User: An arginine on a helix of dehydrogenase/reductase 4 forms a salt bridge with a light-chain glutamate of my antibody Fv. What does the site around it want?
The target: MWGKLRKLHGGIDILVSNAAVNPFFGNLMDVTEEVWDKILDINVKATALMTKAVVPEMEKRGGGSVVIVASIAAYTPFPGLGPYNVSKTALLGLGKNLAIELAHSNIRVNCLAPGIIKTNFSQVLWMDKAREETLKEAMRIRRLGTPEDCAGIVSFLCSEDASYITGETVTVAGGAPSRL
The starting Fv, numbered sequentially along each chain: VH: EVQLQQSGPELVQPGASVKISCKTSGYDFSYLNIHWVKQSHGKSLEWIGGIQVQLDYASYKQSFKDKATLTVDKSSSTAYMELNSLTSEDSAVYYCATQFFLYWGQGTLVTVSA VL: DILLTQSPAILSVSPGERVSFSCRASQSLSNYLHWFQQRINGSPRLLIEYVTASMSGIPSRFSGSGSGTDFTLTINSVESEDIADYYCQQTFRLPYTFGSGTKLEIK

Reply: That is R131. Residues labelled heavy or light are the antibody's, and the rest are the target's. Every structure and outcome here is a prediction, with no binding measurements behind it.

User: Heavy Y31 touches N120 and F121, heavy L55 touches P23 and K38, and heavy Y103 touches M127. Should I worry that heavy Y31F/L55F/Y103D might wreck binding?

Reply: No, predicted binding hardly moves, so the start stays the running best. Heavy F31 adds A20 and N22, heavy F55 reaches F25 and I42, and heavy D103 loses M127. Gains and losses may cancel.

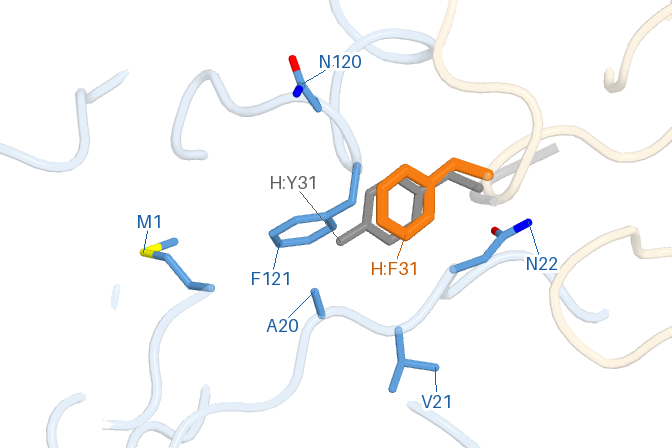
Heavy Y31F near N22, N120 and F121, with the old side chain gray, the new one orange and target residues blue. Only one of the repeated predictions is pictured each time, with dashes for its possible hydrogen bonds; the text goes by what most predictions agree on, which may be fewer bonds.

User: Light M55 rests against D128, and the backbone of light F92 hydrogen-bonds to N27. Does light M55L/F92N improve complementarity?

Reply: Yes, predicted binding improves, making this the running best. Both contacts persist, and neighboring light R93 gains a salt bridge to D30. That charge pairing may explain the gain, though neither change is isolated.

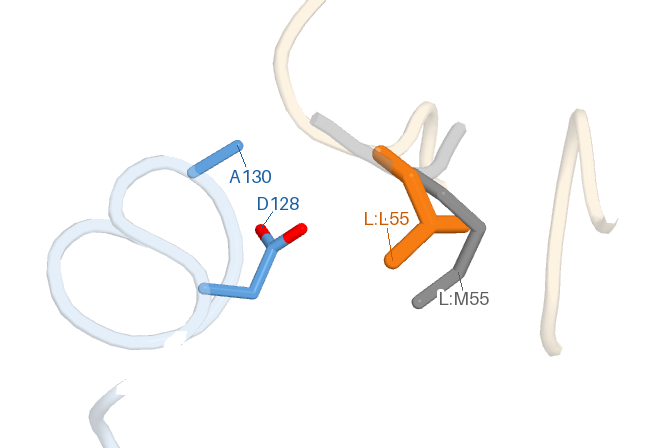
Light M55L beside D128 and A130.

User: Heavy F100 lies against V124 and R131, while light A53 has no steady partner. Does heavy F100L/light A53Q weaken the interaction?

Reply: No, the modelled interaction is essentially unaffected, and neither change is kept. Heavy L100 shifts to F25 and light Q53 reaches T134, apparently an even trade.

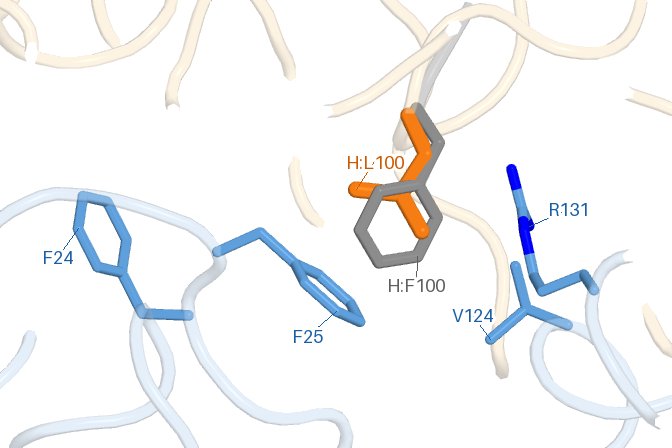
Heavy F100L among F25, V124 and R131.

User: Light L55 touches D128, light S56 hydrogen-bonds to D128 and the K129 and A130 backbone, and light Y96 grazes F25 and G26. Does light L55I/S56L/Y96G retain less affinity than the running best?

Reply: Yes, far less is predicted, so it is dropped. The complex cannot be placed reliably, leaving the new contacts unknown. Leucine lacks serine's hydrogen-bonding hydroxyl, a plausible cause, but either other change could contribute.

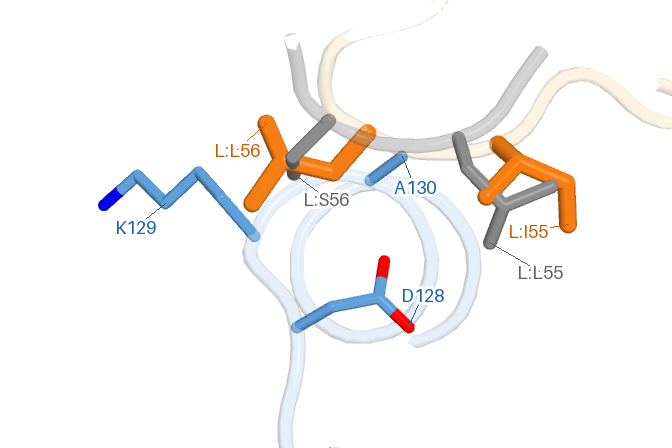
Light S56L and L55I by D128, K129 and A130.

User: Heavy Y57 hydrogen-bonds to T32 and touches E34 and V35, while light S54 skims A130. Is heavy Y57L/light S54D better, worse or a tie?

Reply: A predicted tie, so the running best stands. Heavy L57 gives up T32 but keeps the helix contacts and adds K38, and light D54 stays marginal. The T32 bond seems dispensable.

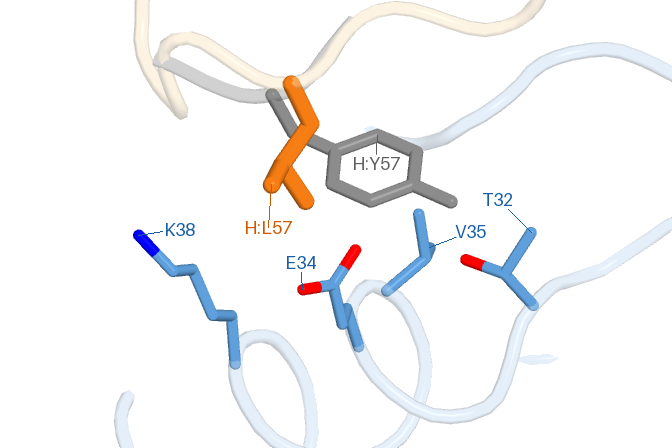
Heavy Y57L near T32, E34, V35 and K38.

User: Heavy Y27 touches Q123 and M127 and hydrogen-bonds to the V124 backbone. Heavy Q54 bonds to the A20 backbone and touches V21, and light R93 meets N27 and D30. With heavy Y27L/Q54S/light R93Y, is binding predicted to drop?

Reply: Yes, it is predicted to drop, and we move on without them. Heavy L27 and S54 lose those backbone bonds, and light Y93 keeps only N27. The lost polar pairings probably outweigh new contacts from heavy D28.

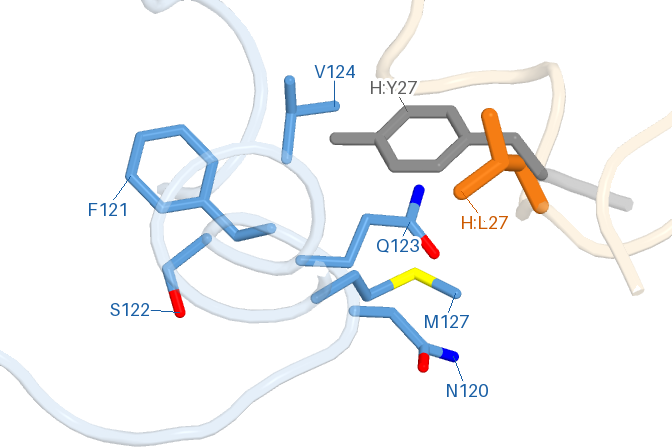
Heavy Y27L beside Q123, V124 and M127.

User: Heavy Q99 touches V124, light L55 touches D128, and light N92 bonds to N27 through its backbone. Should I fear heavy Q99H/light L55K/N92F?

Reply: Yes, binding is predicted to worsen, so none carries forward. Heavy H99 adds F25, light K55 forms a salt bridge with D128, and light F92 keeps the N27 bond. But light R93 lets go of D30, which may cost more than the new bridge returns.

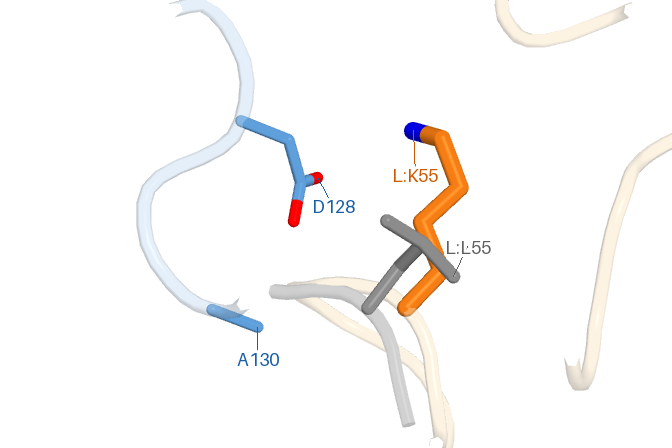
Light L55K next to D128 and A130.

User: Heavy Y31 now touches M1, N120 and F121, heavy L55 touches V21, P23 and K38, and light L94 holds D30. Does heavy Y31F/L55K/light L94Y make a better fit?

Reply: No, predicted binding worsens sharply, and the variant is discarded. Heavy F31 loses M1. Heavy K55 keeps only K38, putting like charges together at the expense of nonpolar contact, a likely penalty. Light Y94 still holds D30, but the light R93 salt bridge disappears again.

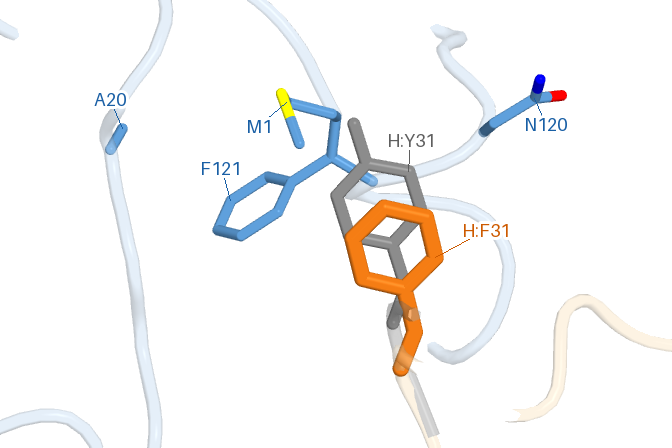
Heavy Y31F near M1, N120 and F121.

User: Heavy Y57 meets T32, E34 and V35, heavy Q99 meets V124, and heavy Y103 meets M127. Does heavy Y57F/Q99R/Y103F loosen the interaction?

Reply: Yes, it weakens in the prediction, so the running best holds. Heavy F57 loses T32 and heavy F103 loses M127, though similar losses were tolerated earlier. Heavy R99 bonds to Q123 and R131, while heavy F100 loses V124 and R131, suggesting that the long arginine disturbs its neighbor.

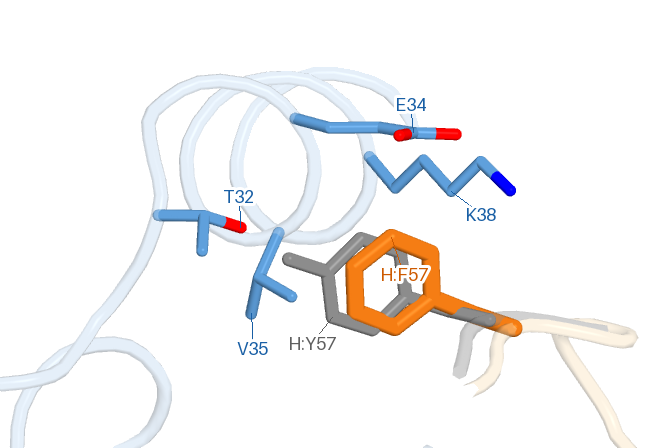
Heavy Y57F by T32, E34 and V35.

User: Heavy Q52 lies against P23 and F25, and heavy Q54 engages A20 and V21. Does heavy Q52F/Q54F hold less affinity than the running best?

Reply: No, computed affinity is about the same, and the pair is not adopted. Heavy F52 only brushes P23 and F24, while heavy F54 swaps the A20 hydrogen bond for contact with I42. Extra bulk seems to buy nothing.

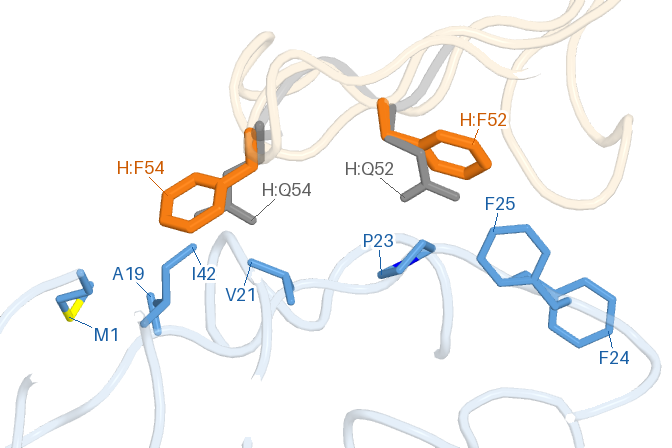
Heavy Q54F and Q52F around V21, P23, F24 and I42.

User: From the same heavy Q52 contacts and the light N92 bond to N27, how would you tag heavy Q52S/light N92Y: better, worse or tie?

Reply: A tie by prediction, so nothing is kept. Heavy S52 just grazes F24, which heavy H35 now touches. Light Y92 retains the N27 bond, presumably because a backbone bond needs no particular side chain.

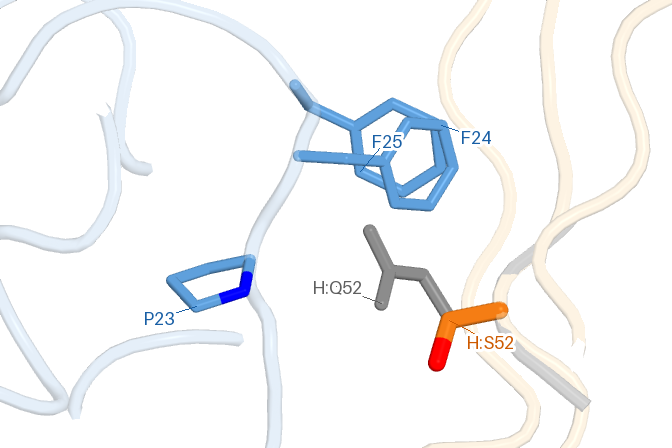
Heavy Q52S beside P23, F24 and F25.

User: Heavy Q52 still touches P23 and F25, heavy Q99 touches V124, and light Y96 skims F25 and G26. Assuming heavy Q52T/Q99N/light Y96L, does predicted binding fall?

Reply: No, it is predicted to rise, and this round supplies the running best. Heavy T52 hydrogen-bonds to N22, heavy N99 keeps V124, and light L96 makes only glancing contact. Heavy N33 and H35 meet F24, and heavy Q54 bonds to the A19 backbone. The smaller side chains may together let this target loop settle closer.

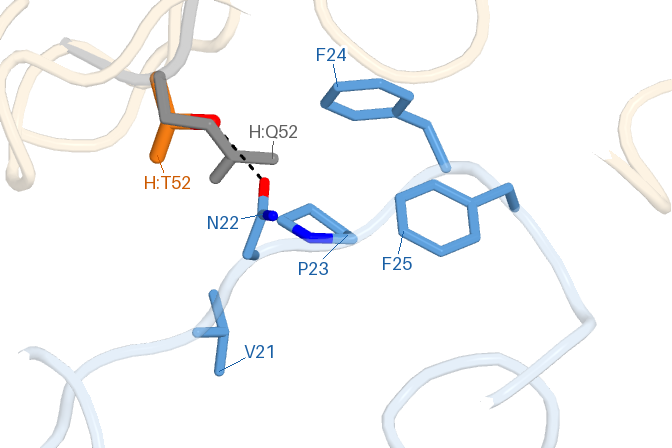
Heavy Q52T along N22, P23, F24 and F25.

User: Heavy F100 touches V124 and R131, heavy F101 has no steady partner, and light Y32 touches G26 and bonds to the G80 backbone. Should heavy F100L/F101L/light Y32F worry me?

Reply: No, it should enhance binding by prediction, and it becomes the running best. Heavy L100 spans F25, V124 and R131, heavy L101 stays uninvolved, and light F32 moves onto P79. Heavy D28 gains a hydrogen bond to N120. Better nonpolar fit may help, but heavy F100L also appeared in a tie, so it cannot claim the credit.

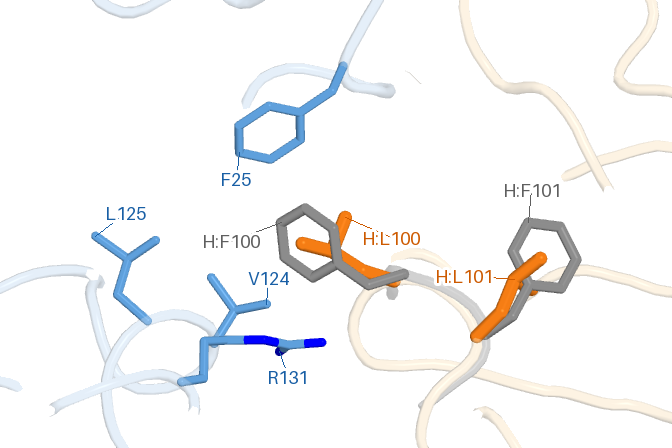
Heavy F100L and F101L near F25, V124 and R131.

User: Heavy Y31 touches V21, N120 and F121, heavy T52 touches V21 and P23, and light N92 pairs backbones with N27. Does heavy Y31F/T52D/light N92F improve complementarity?

Reply: No, modelled binding worsens, and these changes are left out. Heavy F31 loses V21 and heavy D52 touches only F24. Light F92 adds a bond to G26, but heavy N33 and Q54 lose backbone bonds along V21 to P23. A charge may be unwelcome against this largely nonpolar loop.

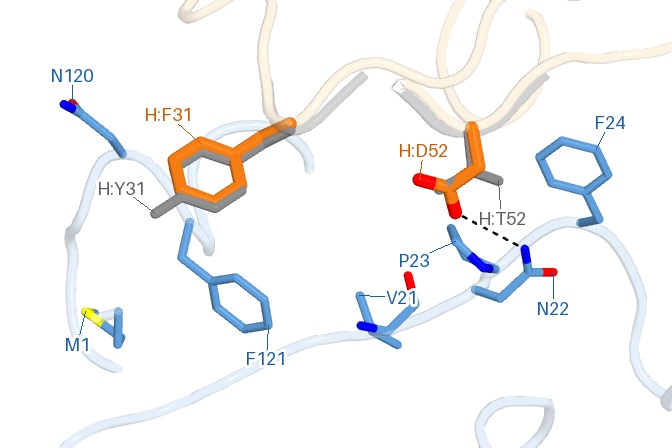
Heavy Y31F and T52D near V21, P23, F24 and F121.

User: Which design comes out best, and what does the target want?

Reply: The best carries heavy Q52T/Q99N/F100L/F101L and light Y32F/M55L/F92N/Y96L. Its predicted binding is far better than the start's, with a confidently modelled interface.
Its sequence: VH: EVQLQQSGPELVQPGASVKISCKTSGYDFSYLNIHWVKQSHGKSLEWIGGITVQLDYASYKQSFKDKATLTVDKSSSTAYMELNSLTSEDSAVYYCATNLLLYWGQGTLVTVSA VL: DILLTQSPAILSVSPGERVSFSCRASQSLSNFLHWFQQRINGSPRLLIEYVTASLSGIPSRFSGSGSGTDFTLTINSVESEDIADYYCQQTNRLPLTFGSGTKLEIK

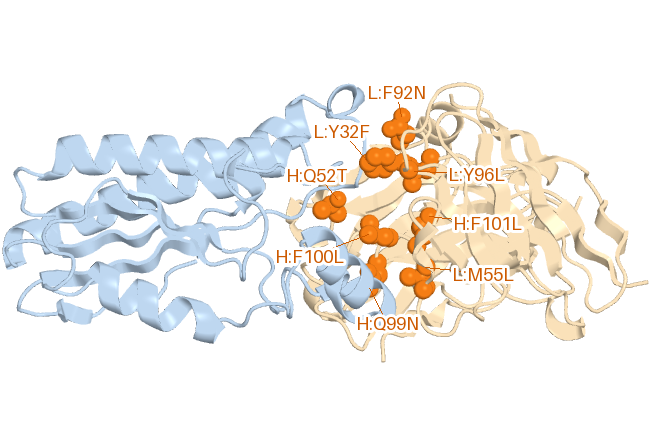
The whole final complex, with the target pale blue, the binder pale orange and side chains that differ from the start as orange spheres.

Reply: The predictions favor charged partners at light R93 for D30 and light E49, never varied, for R131. They favor hydroxyls at light S56, by D128, and heavy Y27, by V124. The loop from A19 to F25 suits small, neutral heavy T52, with heavy N33 and Q54 bonding to its backbone. Compact heavy N99 suits V124, and nonpolar side chains suit heavy 55, heavy 100 and light 32.

Since changes came in groups, the warnings are inferences: avoid lysine at heavy 55, aspartate at heavy 52, bulky residues at heavy 99, leucine at light 56, and anything that breaks the D30 salt bridge.